Interviewer: What surface does this nanobody cover on its target, a Treponema acyltransferase or possibly one domain of it?

The target sequence is MRSHRSEYKFKRIFIHFFRPLIENCVFISGFQRAKLFRLIGYKNIGKEVFLGCNAIVCKGVKIGKNCIVGAGSVVTKNLEENSVYAGVPAKKVGEHIL

The starting nanobody is QVQLQESGGGLVQAGSSLRLACAATGSIFSIYEMGWYRQAPGKQRGMVAIIYSNGETNYADSVKGRFTISRDNAKNTVYLQMNSLKPEDTATYYCHAIILGPRLGRSEPDAYWGQGTQVTVSS

Predicted complex (target, then binder):
């Protein structure tokens, strides 16, 4: 009855629908936003990552642990751990030292 | 405790200018970004302008060329100069910042919001 192609189409539509809601939600913290992205399939986002509101993470990009991504940033390349990135495209703007 | 305080909103005619200010006060170790979001009734809160710690800026397309964000690091204050105002700029403007508070134990950065200041642009 159902082909594996229809299951893939449904999964892609589901992610497409929820991704913008997660990106733009002002009621969640940047840590919660990063966690939600990991849950919907962005497995290359490290632990303790803070994603600012309206940040866009391109598919396949790796974000090292303990990074801060500034609000409205567009991440097009892999990010080093323990760093702060911001801008369009995102550039390293500092260290995130605990 | 960290607080953001907005000022400078008001009622103006189309084509006029306003300057908003937002000051961050309290126990602040580091400010990673500051800026402005706005929300009209029935709409989602949307980004207007952000200034990052390295001085780079990001603007919503709808305000590019008309709005300018700037920062006074000595006062932990950002300004939004809003020129050529249009009725569609009518909204509550919220200051937003990502700030690392006091470094007691394991401090975490967080997003902070002001109470909002109303900007109304009449035609």
């Amino acid at each position: 009855m159902r082909s594996h192609r229809s299951e893939y189409k449904f999964k892609r539509i589901f992610i497409h629908f929820f991704r913008p809601l997660i990106e733009n939600c002002v009621f969640i913290s940047g840590f919660q936003r990063a966690k939600l992205f990991r849950l919907i399939g962005y497995k290359n986002i490290g632990k303790e990552v803070f994603l600012g509101c309206n940040a866009i993470v391109c598919k396949g990009v790796k974000i090292g642990k303990n990074c801060i991504v500034g609000a409205g940033s567009v991440v097009t390349k892999n990010l080093e751990e323990n760093s702060v990135y911001a801008g369009v495209p995102a550039k390293k703007v500092g260290e995130h030292i605990l | 405790q960290v607080q953001l305080q907005e000022s400078g909103g008001g009622l103006v005619q189309a084509g006029s200018s306003l300057r908003l200010a937002c000051a961050a006060t309290g126990s602040i170790f580091s400010i990673y970004e500051m800026g402005w979001y706005r929300q009209a009734p029935g709409k989602q809160r949307g980004m207007v302008a952000i200034i990052y710690s390295n001085g780079e800026t990001n603007y919503a397309d709808s305000v590019k060329g008309r709005f300018t964000i700037s920062r006074d690091n000595a006062k932990n204050t950002v300004y939004l100069q809003m020129n050529s105002l249009k009725p569609e700029d009518t909204a509550t403007y919220y200051c937003h910042a990502i700030i690392l508070g006091p470094r007691l134990g394991r401090s975490e950065p967080d997003a902070y919001w002001g109470q909002g200041t109303q900007v109304t642009v009449s035609s």

Designer: It covers mostly loops and strands. Target F31, F50, I68 and V84 offer hydrophobic side chains, the G70 to G72 loop exposes its backbone, and K91 supplies a positive charge. All structures and binding outcomes here are computed predictions, with no assay behind them. Numbering is sequential along each chain, with no antibody scheme.

Interviewer: Taking the starting nanobody as the parent, what does Y52L+N54I do in CDR2?

Designer: That mutant is a far poorer predicted binder. The parent's Y52 lies against target G70, A71, A86 and G87 and hydrogen bonds to the A71 backbone, while its N54 rests on target V93. The mutant has no reliable pose. Leucine lacks tyrosine's ring and hydroxyl, which may matter, but either change could be responsible.

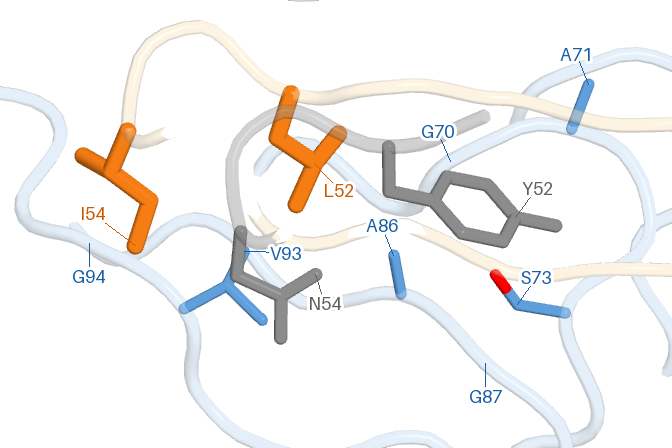
Y52L+N54I is shown near target G70, A71, A86, G87 and V93, with old side chains gray, new ones orange and target residues blue. In every panel, a dashed line is a polar contact in that particular model; only those that persist from model to model count as bonds in the text.

Interviewer: What about E33F, in CDR1?

Designer: It is a much poorer predicted binder, with no dependable placement on the target. The parent's E33 sits against target G70 and A71 and hydrogen bonds to the A71 backbone. A phenyl ring cannot form that bond and may be too bulky there.

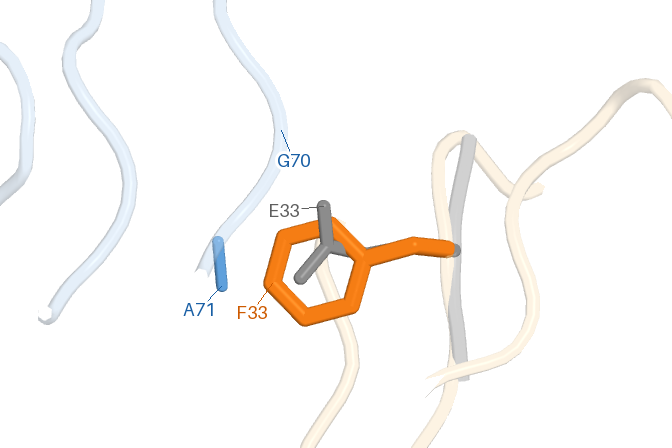
E33F is laid onto the parent's pose beside target G70 and A71.

Interviewer: How does I98L+P109N fare in CDR3?

Designer: It gives a far poorer predicted binder. In the parent, I98 meets target F50, and P109 nestles against target F31, I68 and H96. The mutant's pose is uncertain. Asparagine gives up proline's rigid, nonpolar ring and leucine branches differently from isoleucine, so either could upset this largely hydrophobic patch.

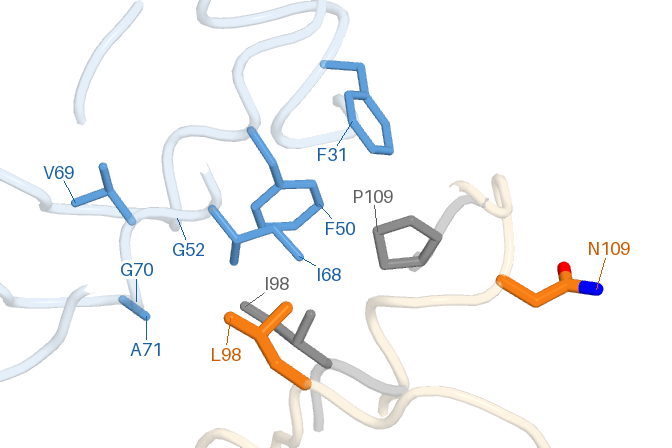
I98L+P109N is shown with target F31, F50 and I68.

Interviewer: And E56D+L100G, across CDR2 and CDR3?

Designer: This mutant is a better predicted binder and becomes the parent. D56 keeps the salt bridge to target K91 with a shorter side chain, and binder position 100 has no lasting contact either way. Elsewhere, the binder's R106 gains a salt bridge to target E48, and its P109 reaches target F50. CDR3 may settle differently, but neither change can be credited alone.

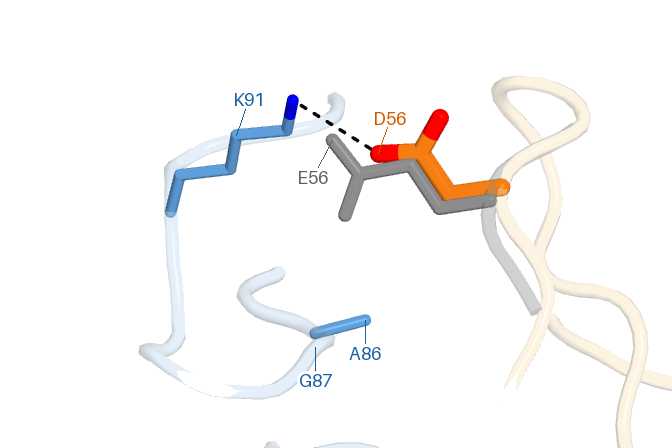
E56D is shown with target K91, A86 and G87.

Interviewer: What happens with S30R in CDR1?

Designer: It makes a better predicted binder, so it is carried forward too. The binder's S30 makes no consistent contact, whereas R30 hydrogen bonds to the backbone of target E95. Arginine's length probably lets it reach a strand that serine cannot. Although E95 is acidic, the modelled contact is with its main chain.

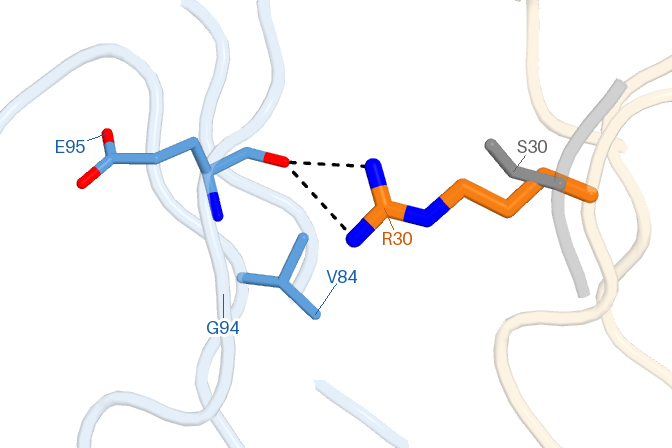
S30R is shown with target V84, G94 and E95.

Interviewer: What comes of R30S+N58Y, in CDR1 and CDR2?

Designer: A far poorer predicted binder. Restoring serine removes the bond to target E95. The binder's N58 hydrogen bonds to the backbone of target G72, and Y58 trades that for contact with target V88. The drop exceeds the earlier gain from R30, which suggests that tyrosine also suits this spot less well than a small amide.

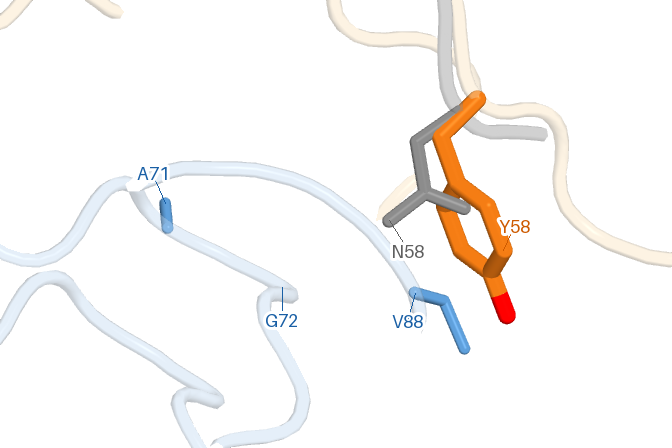
N58Y is shown with target A71, G72 and V88.

Interviewer: And D56E+N58E, both in CDR2?

Designer: That is a much poorer predicted binder, and its position on the target is unresolved. The parent pairs D56 with target K91 and N58 with the G72 backbone. Since E56 reaches K91 in the starting design, I suspect N58E more, as glutamate cannot donate a hydrogen bond the way asparagine can. Two nearby glutamates might also repel each other.

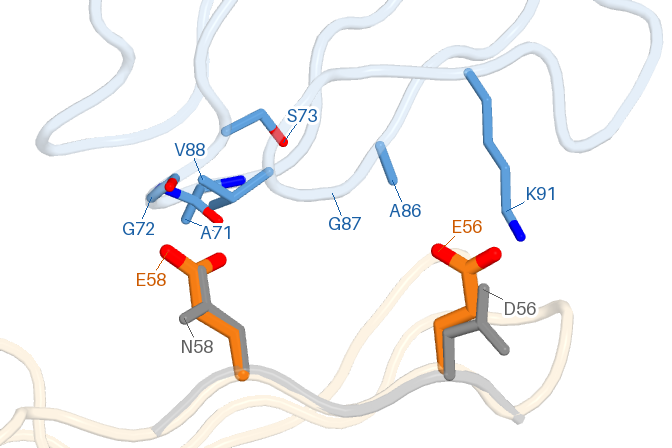
D56E+N58E is laid onto the parent's pose near target G72, V88 and K91.

Interviewer: What does S107R+E108G do in CDR3?

Designer: It yields a far poorer predicted binder, without a trustworthy pose. The parent's S107 only grazes target H96, and its E108 just brushes target F31. Such light contacts hardly explain the loss. Glycine might loosen the loop, or arginine might crowd it.

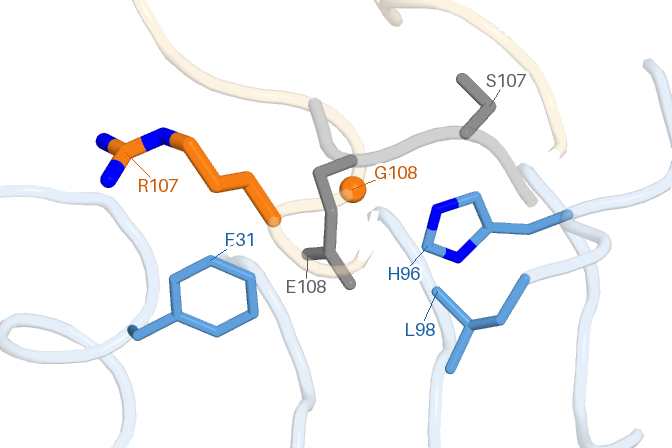
S107R+E108G is shown with target F31, H96 and L98.

Interviewer: How about R106L, in the same loop?

Designer: The mutant is a much poorer predicted binder. In the current parent, R106 lies against target L98. Leucine might seem a natural partner for that residue, yet no convincing pose emerges. Arginine's reach or charge may help position CDR3, though this contact alone does not explain the result.

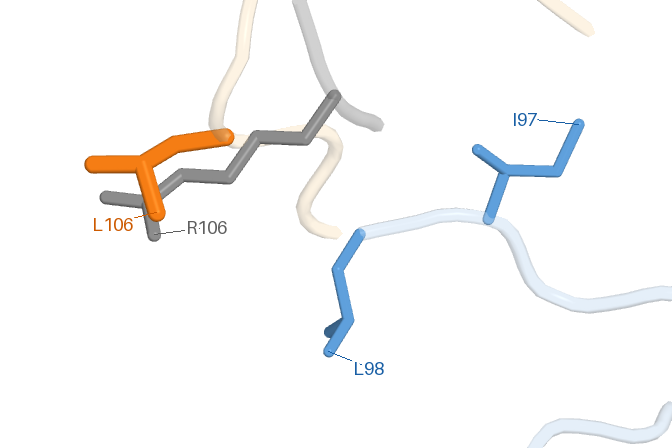
R106L is shown with target I97 and L98.

Interviewer: What is the effect of Y32I in CDR1?

Designer: It is a far poorer predicted binder. The binder's I32 touches target I68 and V84 just as Y32 does, so the contacts leave the loss unexplained. Tyrosine's broad ring may cover this patch more fully than a short, branched side chain.

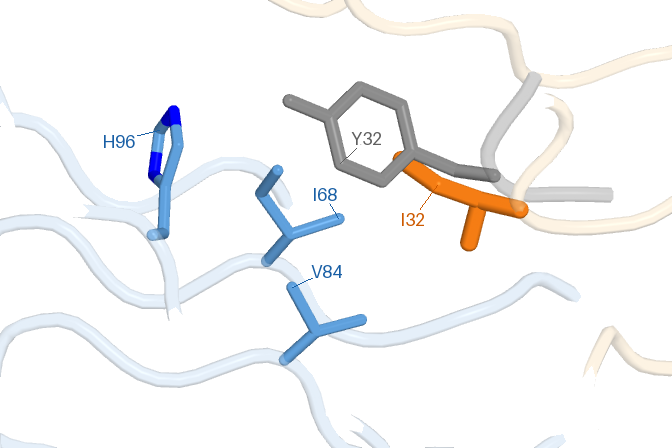
Y32I is shown with target I68, V84 and H96.

Interviewer: And I50L+D110L, in CDR2 and CDR3?

Designer: That pair makes a poorer predicted binder. The binder's L50 rests on target A71 as I50 does, and L110, like D110, only skims target F50. The added hydrophobic side chain finds no new partner, and the contacts reveal no cause for the decline.

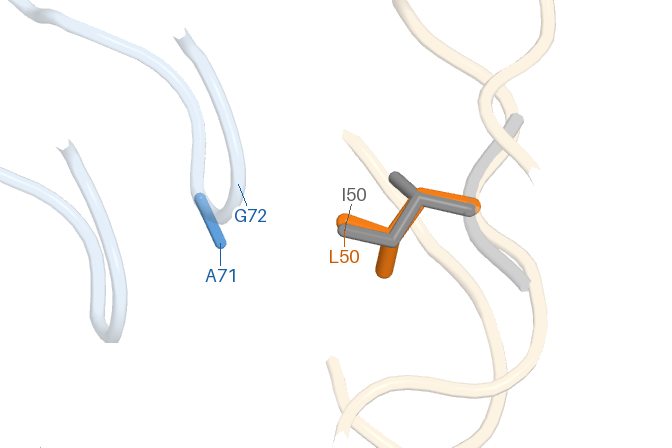
I50L is shown with target A71 and G72.

Interviewer: What does Y52G do in CDR2?

Designer: It leaves a far poorer predicted binder, and the pose shifts. Tyrosine's contacts with target G70, A86 and G87 and its bond to A71 give way to a faint touch on target V93. The binder's E33 also loses G70 and A71. Its Y37 takes up the A71 backbone and its Y32 reaches target H96, without making up the loss. Y52 therefore seems to seat the binder on this loop.

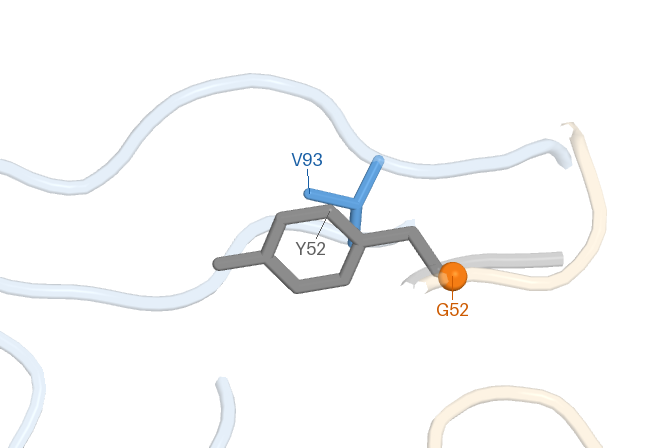
Y52G is shown near target V93, with the old binder laid onto the new pose.

Interviewer: What about G100L+S107R, within CDR3?

Designer: This is a better predicted binder and takes over as the parent. The restored L100 and the new R107 both lie against target L98, where before G100 has no stable contact and S107 scarcely reaches target H96. The binder's Y32 now touches and hydrogen bonds to H96, and its E108 settles against target F31. Leucine and arginine's nonpolar stem plausibly cover L98 together. Because R107 is tolerated here, the earlier S107R+E108G loss may reflect glycine at 108 or the different neighbour at 100.

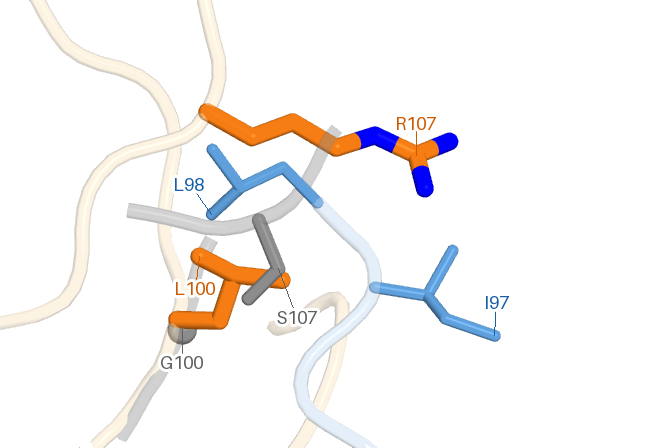
G100L+S107R is shown with target I97 and L98.

Interviewer: How does Y52N+S53R fare in CDR2?

Designer: It is a much poorer predicted binder. Of tyrosine's partners, N52 keeps only target A86, and R53 loses serine's slight touch on target V93. Farther off, the binder's R30 moves from the E95 backbone to that of I97, L100 leaves target L98, and E108 leaves target F31, although P109 gains target H96. This fits a need for the ring at 52, but R53 may contribute.

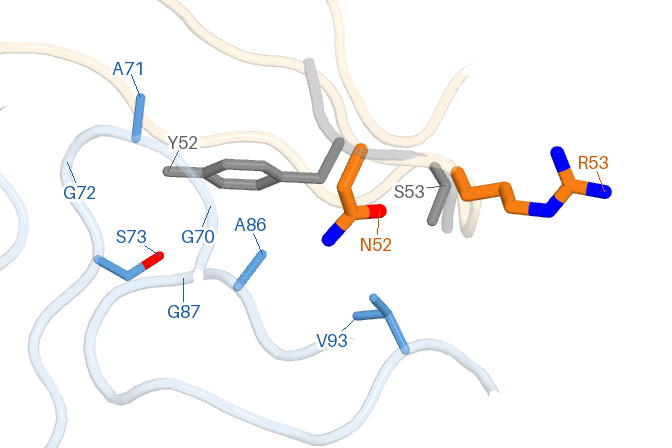
Y52N+S53R is shown with target G70, A71, A86, G87 and V93.

Interviewer: And Y32F+D110G, in CDR1 and CDR3?

Designer: The result is a far poorer predicted binder. The binder's F32 keeps target I68 and V84 but loses H96, hydrogen bond included. G110 still grazes target F50 but no longer S29, and E108 comes off target F31. New contacts from the binder's Y37 to target C53 and P109 to H96 do not compensate. The missing hydroxyl may matter, as may a looser CDR3.

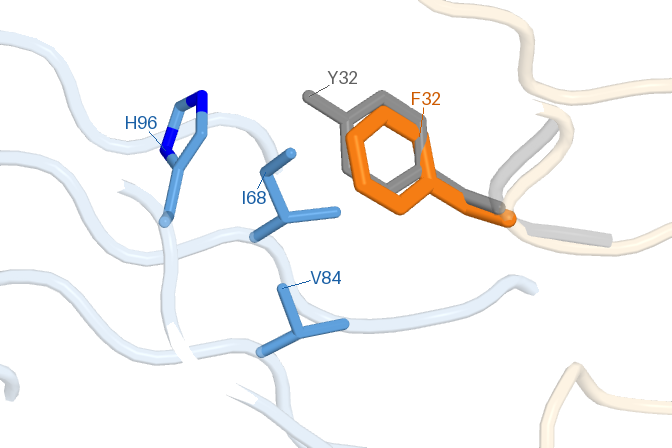
Y32F is shown with target I68, V84 and H96.

Interviewer: What happens with F29S+E108R, also in CDR1 and CDR3?

Designer: It is a comparable predicted binder, so the parent stays. Binder position 29 makes no regular contact in either form. R108 keeps target F31 and adds a salt bridge to target E48, while the binder's P109 loses target F50, perhaps an even trade. Position 108 appears to accept either charge on a long side chain.

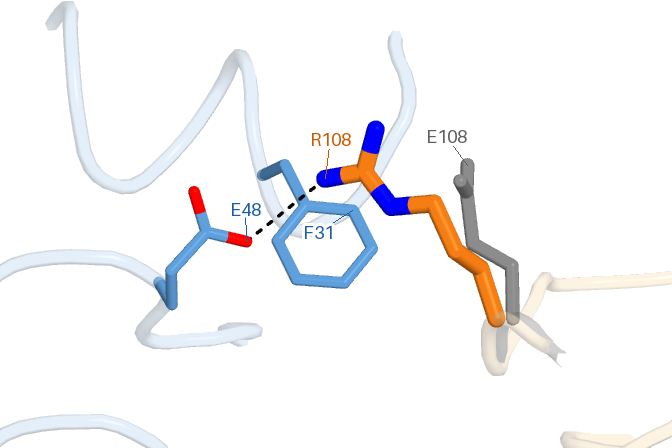
E108R is shown with target F31 and E48.

Interviewer: Which design is best overall?

Designer: The one carrying S30R+E56D+S107R, with L100 back as it began. It is a far better predicted binder than the starting nanobody, and its interface is modelled with confidence.

Its sequence is QVQLQESGGGLVQAGSSLRLACAATGSIFRIYEMGWYRQAPGKQRGMVAIIYSNGDTNYADSVKGRFTISRDNAKNTVYLQMNSLKPEDTATYYCHAIILGPRLGRREPDAYWGQGTQVTVSS

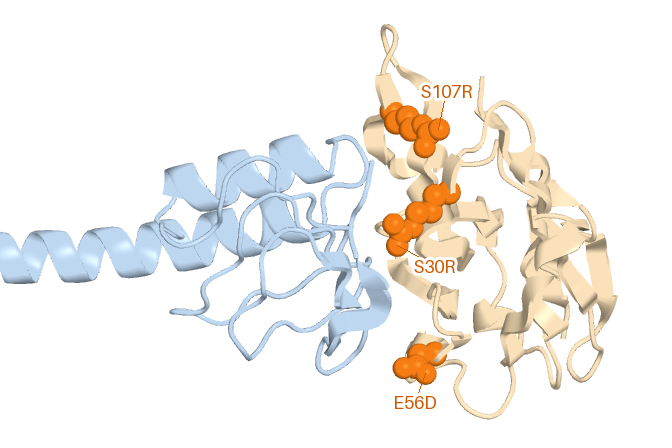
The whole final complex is shown with the target pale blue, the binder pale orange and side chains that differ from the start as orange spheres.

Interviewer: So what does this target want from a binder?

Designer: The predictions favor a broad ring and polar partners along the target's G70 to G72 loop: Y52 and E33 bonding to the A71 backbone, and N58 to that of G72. They favor tyrosine at binder position 32 over target I68, V84 and H96, an acid at 56 facing K91, and a long hydrogen bond donor at 30 reaching the E95 backbone.

In CDR3, they favor nonpolar contact from I98 and P109 around target F50 and F31, a long side chain at 108, and L100 with R107 against target L98, though that evidence comes from paired changes.

The clearest things to avoid are removing the ring at 52, phenylalanine at 33, isoleucine at 32 and leucine at 106. Hydrophobic neighbours alone do not justify a hydrophobic replacement, since the predicted fit seems to depend on shape and backbone hydrogen bonds as well.